Biochemist: The starting design is a 126-residue nanobody (VHH): QVQLQESGGGLVQPGSSLRLSCAASGFTFSVSPLHWVRQAPGKGPEWVSIISGGDGRTNYATSVKGRFSISRDNPSKTLYLQMNSLRPEDSAVYYCARLWYWPLDGPPDLLAIEYRGQGTQVTVSS

Its target is a DUF6183 family protein from Streptomyces, possibly a single domain of it: MRFFALPEPLDPGDFGMSFLERLPLDCLRGDGSGVACATTVDDVLDELFRAAYHGGINGRGQGGAYARLFAWDALYALMGLPVHVPFLEAVRRTADHRWVRFVASTPWFHHDTADLGLAVLDPSRTRVAVLAATDTDVTAPDASARP

Predicted structure:
Amino acid sequence: MRFFALPEPLDPGDFGMSFLERLPLDCLRGDGSGVACATTVDDVLDELFRAAYHGGINGRGQGGAYARLFAWDALYALMGLPVHVPFLEAVRRTADHRWVRFVASTPWFHHDTADLGLAVLDPSRTRVAVLAATDTDVTAPDASARP
Amino acid sequence: QVQLQESGGGLVQPGSSLRLSCAASGFTFSVSPLHWVRQAPGKGPEWVSIISGGDGRTNYATSVKGRFSISRDNPSKTLYLQMNSLRPEDSAVYYCARLWYWPLDGPPDLLAIEYRGQGTQVTVSS
């Protein structure tokens, strides 16, 4: 997961693939092309849940419950929220963010169901979080890496 | 058009102080975060410091923390770098810069520089 600051607010129409390709992201490096689409927080949670489920957490007997908890922890990290923020406030704040799902044809991605590309622009439009994964073992977000 | 012009460099002895200035124009100075970056001969560029636009919050590279102080004067559109306790390893060309992004978990690289000036040479030697 990567975090960036911008010198001034990004215009809402500019938060897309052309912008993401200018960031120093290994997943977008190379001669590939990609697509970024605005998405909803519900789709983001579904993608995070799917990635955690494929990431091998199913060996714990309650893999579905763990994958859901992982998806919420990843959501907090993507929004830059401290762990003490109440859940209902975190849910309300999701609407203040702009969410993008992306895919790319770069060598970094394996072009399978384990591929994950998410980007989020904060309410000030000056902070960007990016999460990318490509194997069957999605690394859990590190809460200590939050901005 | 964005313009940045650095000045105040020179040849000084170790332990000396210098104050660099950067005259800025062509953008809304008071709200723009600004940076100092330096480049020594035979080395890649090194990020030195940032000052935010609104609240004037500052941050520094570990190599200069406690010795260097960044400041700005919004009415005169001037950025400053006060350099104290100068060392030979501080010898470099110093640039003021506007970056179009920077990572929150590390220093920016040269590809992030959107605008910079011509630079001012600082040489620290006996």

How does the nanobody sit on it?

Structural biologist: It has no reliably predicted placement. Every structure and outcome here is computed, and none is measured. Residues are numbered sequentially along each chain, not by an antibody scheme.

Biochemist: I need a binder at least as good as the start. Does P33A, in CDR1, clear that bar?

Structural biologist: Yes, it is predicted to surpass it. A pose emerges in which A33 rests against target P7, and their backbones share a hydrogen bond. Alanine has the backbone NH that proline lacks, which may permit this pairing. This becomes the working design, on which further mutations build.

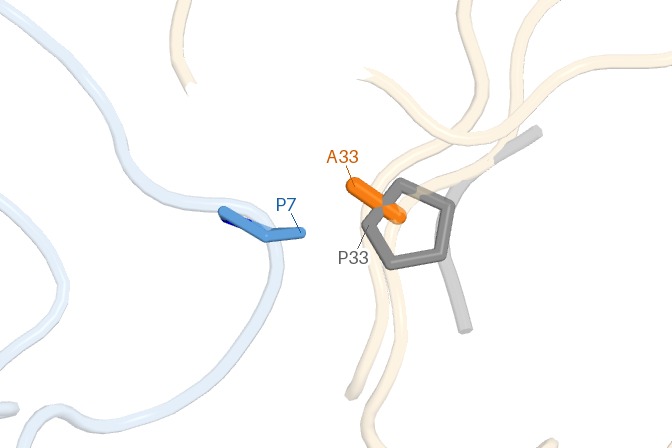
P33A beside target P7, with the old side chain gray, the new one orange and the target blue. Only one of the repeated predictions is pictured each time, with dashes for its possible hydrogen bonds; only those that persist from model to model count as bonds in the text.

Biochemist: Is S52R, in CDR2, better, worse or equivalent?

Structural biologist: Equivalent in the predictions. S52 has no consistent target contact, and arginine only grazes target A5, apparently adding little. S52 stays.

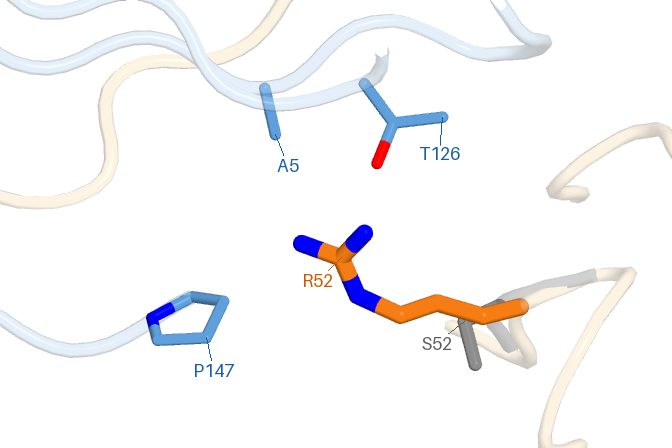
S52R with target A5, T126 and P147.

Biochemist: Does A33W damage the interface?

Structural biologist: Yes, predicted binding suffers greatly. The pose that pairs A33 with target P7 gives way to an uncertain placement. Where backbones approach so closely, there is probably no room for an indole ring.

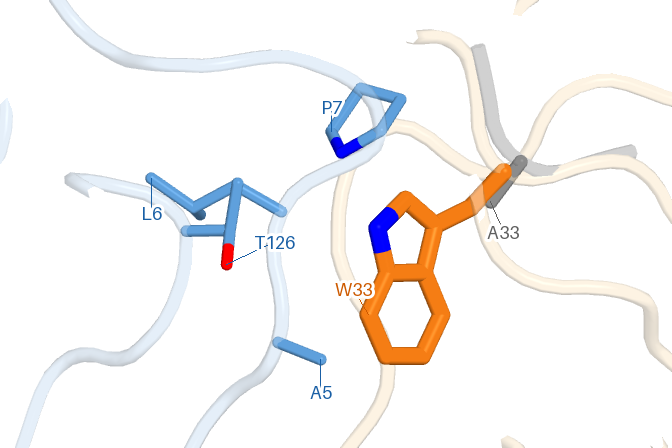
A33W with target A5, L6, P7 and T126.

Biochemist: Does V31Y, in CDR1, retain, exceed or fall short of the working design's predicted binding?

Structural biologist: It is expected to fall short. Valine brushes target P7 and E8. Tyrosine reaches P9 too, but all its contacts remain glancing, and they don't explain the decline.

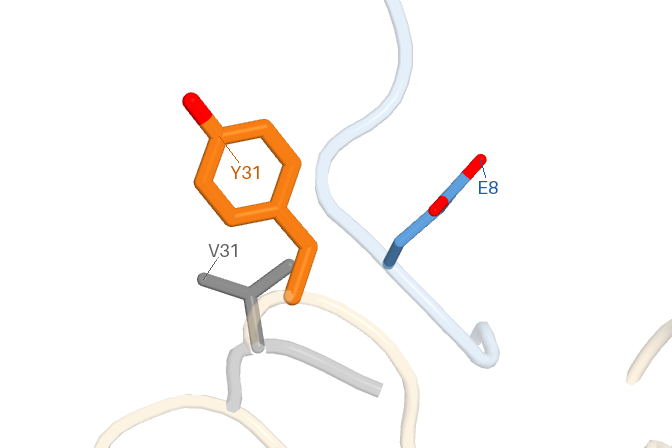
V31Y with target E8.

Biochemist: Is R98L, in CDR3, harmful or helpful?

Structural biologist: Very harmful, as modelled. R98 lies against target P7 and forms a salt bridge with E8. With leucine, no dependable pose remains, suggesting that the charge pair helps anchor the nanobody.

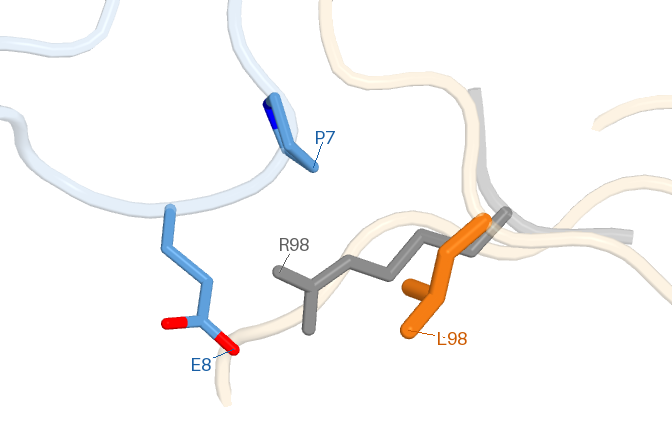
R98L with target P7 and E8.

Biochemist: Is Y101M, in CDR3, at least as good as the working design?

Structural biologist: Yes, it is predicted to be better, and joins P33A in the working design. Tyrosine contacts target F4, L23 and P24; methionine keeps F4 and P24 but trades L23 for L6. A flexible chain may fit this hydrophobic patch better than a rigid ring.

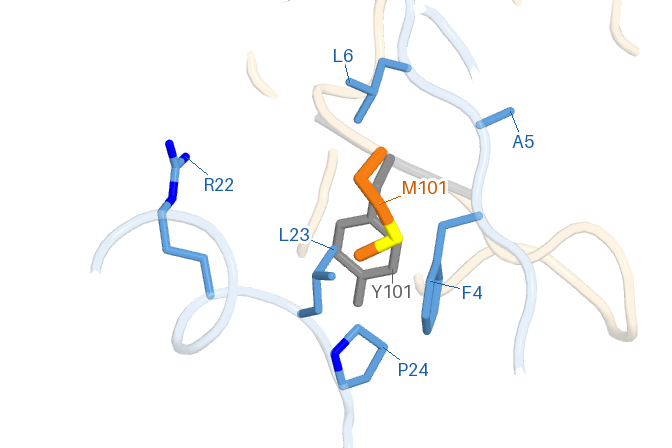
Y101M with target F4, L6, L23 and P24.

Biochemist: How does R98P compare: better, worse or equivalent?

Structural biologist: Far worse, by prediction. Arginine presses against target P7 and E8 and pairs with E8's charge, whereas the proline design finds no convincing placement. Like leucine, proline removes the positive charge, and it may also distort the backbone.

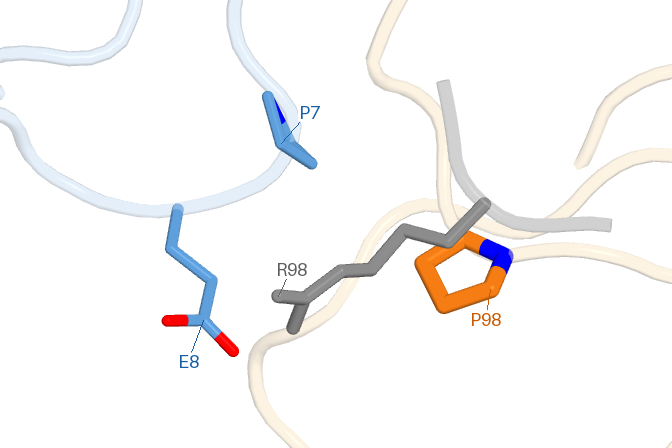
R98P laid onto the earlier design's pose, with target P7 and E8.

Biochemist: Would A33M hurt the interface?

Structural biologist: Yes, binding is expected to suffer badly. Methionine keeps the packing and backbone hydrogen bond with target P7 and adds A5, while binder D105 gains a hydrogen bond to target F3's backbone. But binder W102 loses its packing against target L6 and P7. As with tryptophan, bulk at 33 seems to crowd the interface.

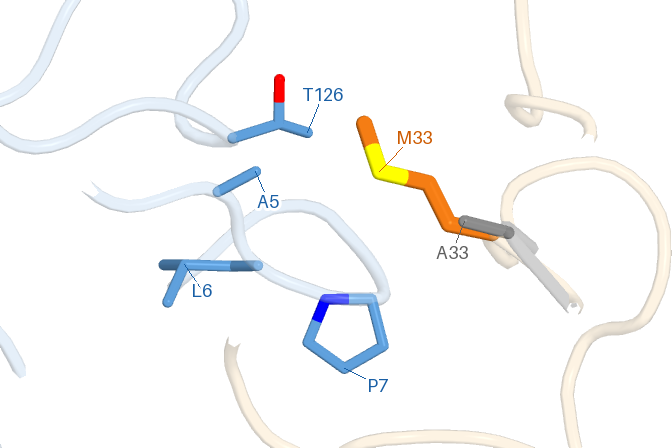
A33M with target A5, L6, P7 and T126.

Biochemist: Where does L99E, in CDR3, stand against the working design?

Structural biologist: Its predicted binding falls far short. L99 only skims target P7, yet glutamate leaves the pose unresolved. Perhaps leucine supports the loop's shape in a way a charged residue cannot.

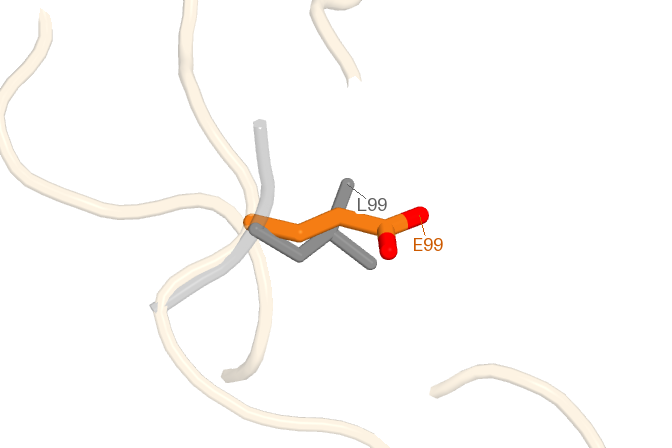
L99E, with no target residue close enough to draw.

Biochemist: Does W100D, in CDR3, help or harm?

Structural biologist: It does great harm in the predictions. Tryptophan lies against target R22 and L23; aspartate instead forms a salt bridge with R22. Binder V31 gains packing with target E8, and binder M101 shifts from target F4 and P24 to R22. The charge pair apparently cannot replace the lost hydrophobic packing.

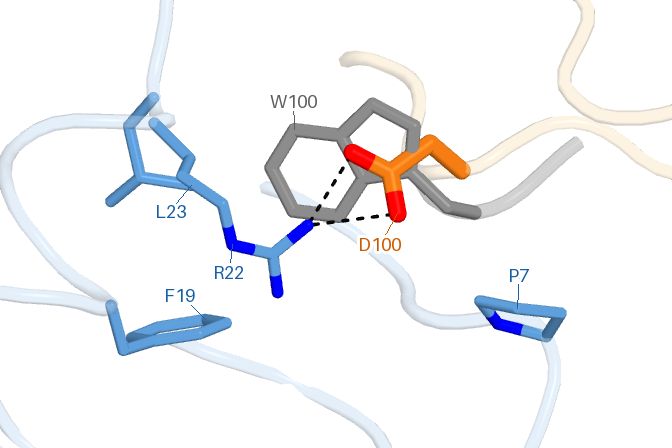
W100D with target P7, F19, R22 and L23.

Biochemist: Does P103L, in CDR3, meet the working design's standard?

Structural biologist: No, it is computed to fall short. Proline sits against target F4, and leucine keeps that contact while adding R2. The contacts don't explain the loss, though proline's rigidity may steady the loop.

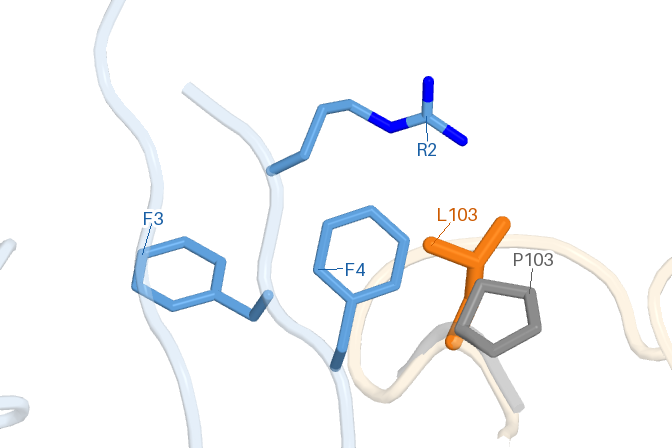
P103L with target R2, F3 and F4.

Biochemist: Does L99I make a better, worse or equivalent binder?

Structural biologist: An equivalent one, as predicted, so L99 stays. Both side chains just brush target P7, and their similar size and hydrophobicity probably let them fill the same role.

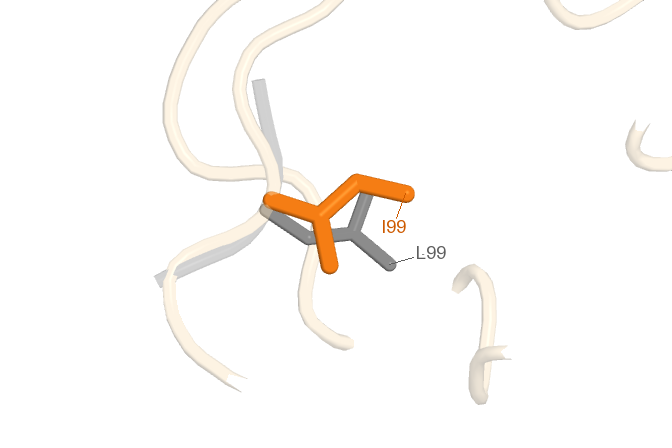
L99I, with no target residue close enough to draw.

Biochemist: Does L111S, in CDR3, damage the interface?

Structural biologist: No, it is predicted to benefit binding, and it enters the working design. Neither residue makes lasting contact with the target, so contacts offer no explanation. An indirect effect on the loop is possible.

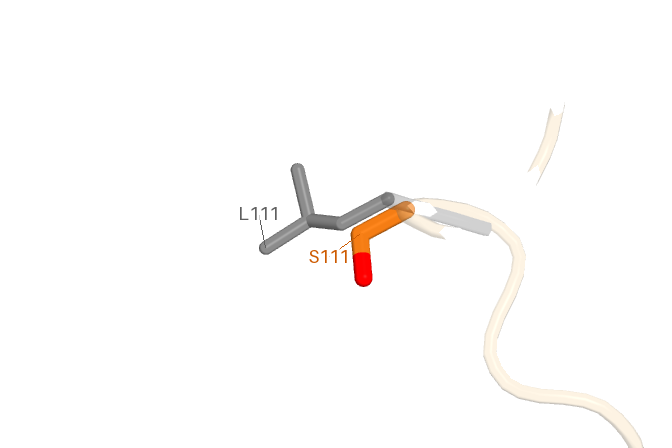
L111S, with no target residue close enough to draw.

Biochemist: Does L99Y match, exceed or trail that design?

Structural biologist: It trails in predicted binding. Tyrosine, like leucine, hardly meets target P7, and binder V31 gains packing against target P9. Taken with glutamate and isoleucine, this suggests that the nanobody itself favors an aliphatic side chain here.

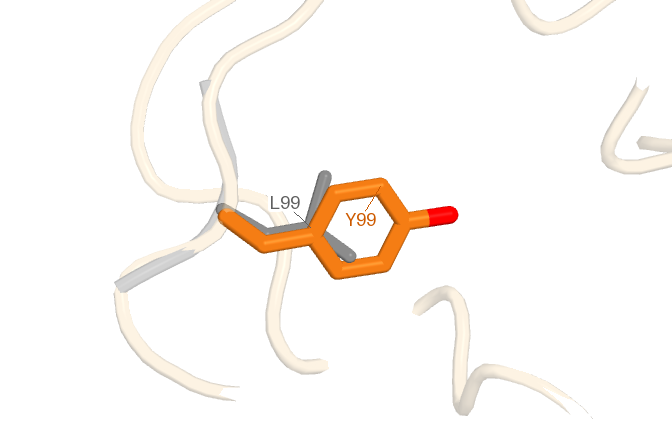
L99Y, with no target residue close enough to draw.

Biochemist: Is R57D, in CDR2, harmful or helpful?

Structural biologist: Neither, as modelled. R57 lies near the similarly charged target R127. Aspartate removes that potential repulsion but finds no stable partner, so this charge seems to matter little. R57 stays.

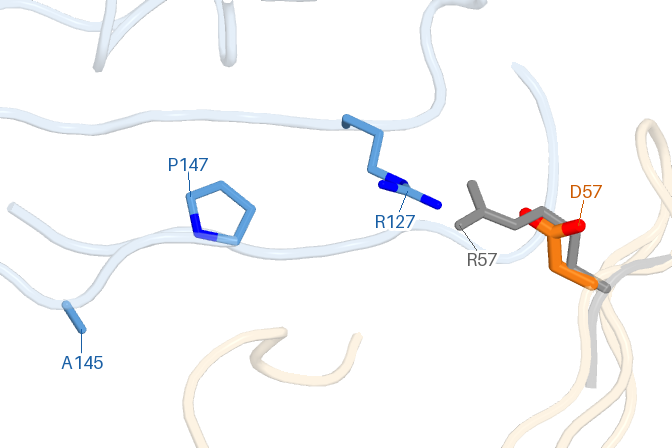
R57D with target R127, A145 and P147.

Biochemist: Does W100V at least match the working design?

Structural biologist: No, it is predicted to fall far below it. Tryptophan's packing against target R22 and L23 dwindles to light touches on L6, P7 and R22, and binder M101 swaps target L6 for L23. With aspartate also faring poorly, tryptophan's broad surface seems to matter, beyond hydrophobicity alone.

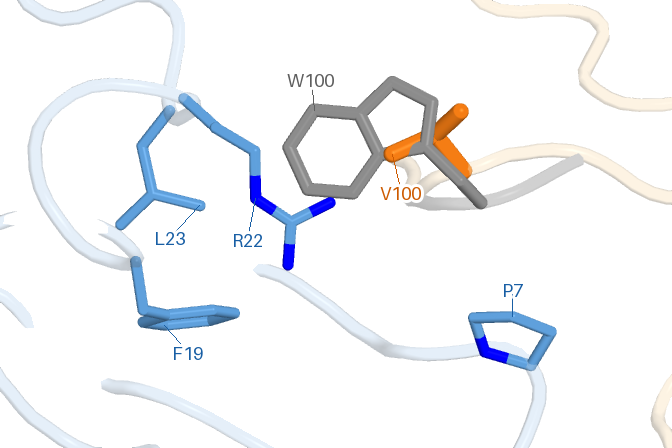
W100V with target P7, F19, R22 and L23.

Biochemist: How would you rate M101F?

Structural biologist: As a far worse binder, by prediction. Phenylalanine keeps target F4 and P24 but contacts L23 in place of L6, as the original tyrosine does. The ring probably cannot follow methionine's path to L6.

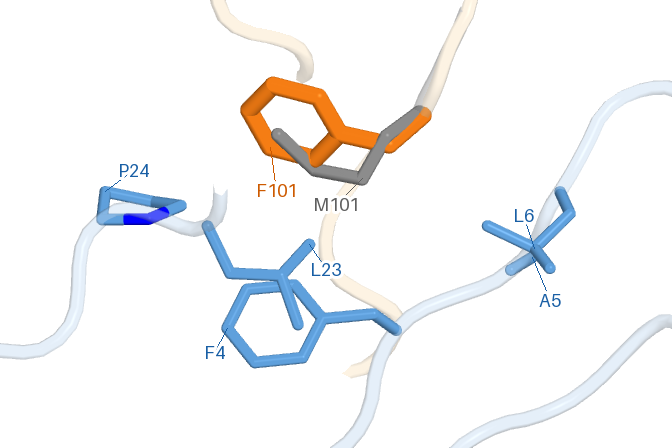
M101F with target F4, L6, L23 and P24.

Biochemist: Would M101Y, restoring the starting residue, damage the interface?

Structural biologist: Yes, predicted binding suffers. Target F4 and P24 remain in contact, and L6 again gives way to L23, supporting the preference for a flexible chain. The contacts don't explain why phenylalanine fares worse than tyrosine.

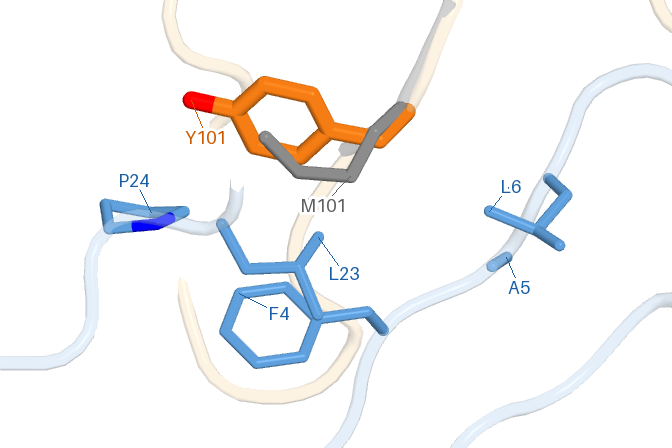
M101Y with target F4, L6, L23 and P24.

Biochemist: Which design is best overall?

Structural biologist: The one carrying P33A, Y101M and L111S. It is predicted to be far better than the start, with moderate confidence in its interface: QVQLQESGGGLVQPGSSLRLSCAASGFTFSVSALHWVRQAPGKGPEWVSIISGGDGRTNYATSVKGRFSISRDNPSKTLYLQMNSLRPEDSAVYYCARLWMWPLDGPPDLSAIEYRGQGTQVTVSS

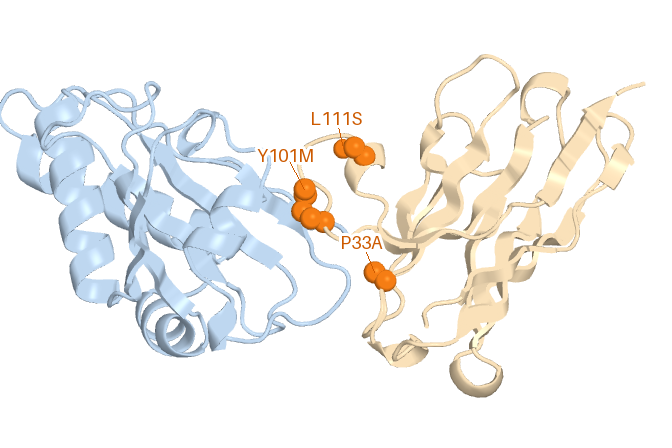
The whole final complex, with the target pale blue, the binder pale orange and side chains that differ from the start as orange spheres.

Biochemist: What does this target want from a binder?

Structural biologist: The predictions favor backbone pairing along the target's N-terminal strand and the loop after it. Binder L104, W102 and A33 hydrogen-bond to target F3, A5 and P7, respectively. Polar contacts flank this stretch: binder D105 forms a salt bridge with target R2, while binder R98 and S32 engage target E8. Binder W102 and L104 also pack against both this stretch and the target's C-terminal end. The roles of S32, W102, L104 and D105 rest on modelled contacts alone.

Among the side chains compared, the predictions favor a small alanine at binder position 33, a positive arginine at 98, a broad tryptophan at 100 against target R22 and L23, and a flexible methionine at 101 against target F4, L6 and P24. They also prefer valine at 31, leucine or isoleucine at 99, proline at 103 and serine at 111, for less evident reasons. They argue against proline or bulk at 33, losing the charge at 98, glutamate or tyrosine at 99, a small residue at 100, and an aromatic ring at 101.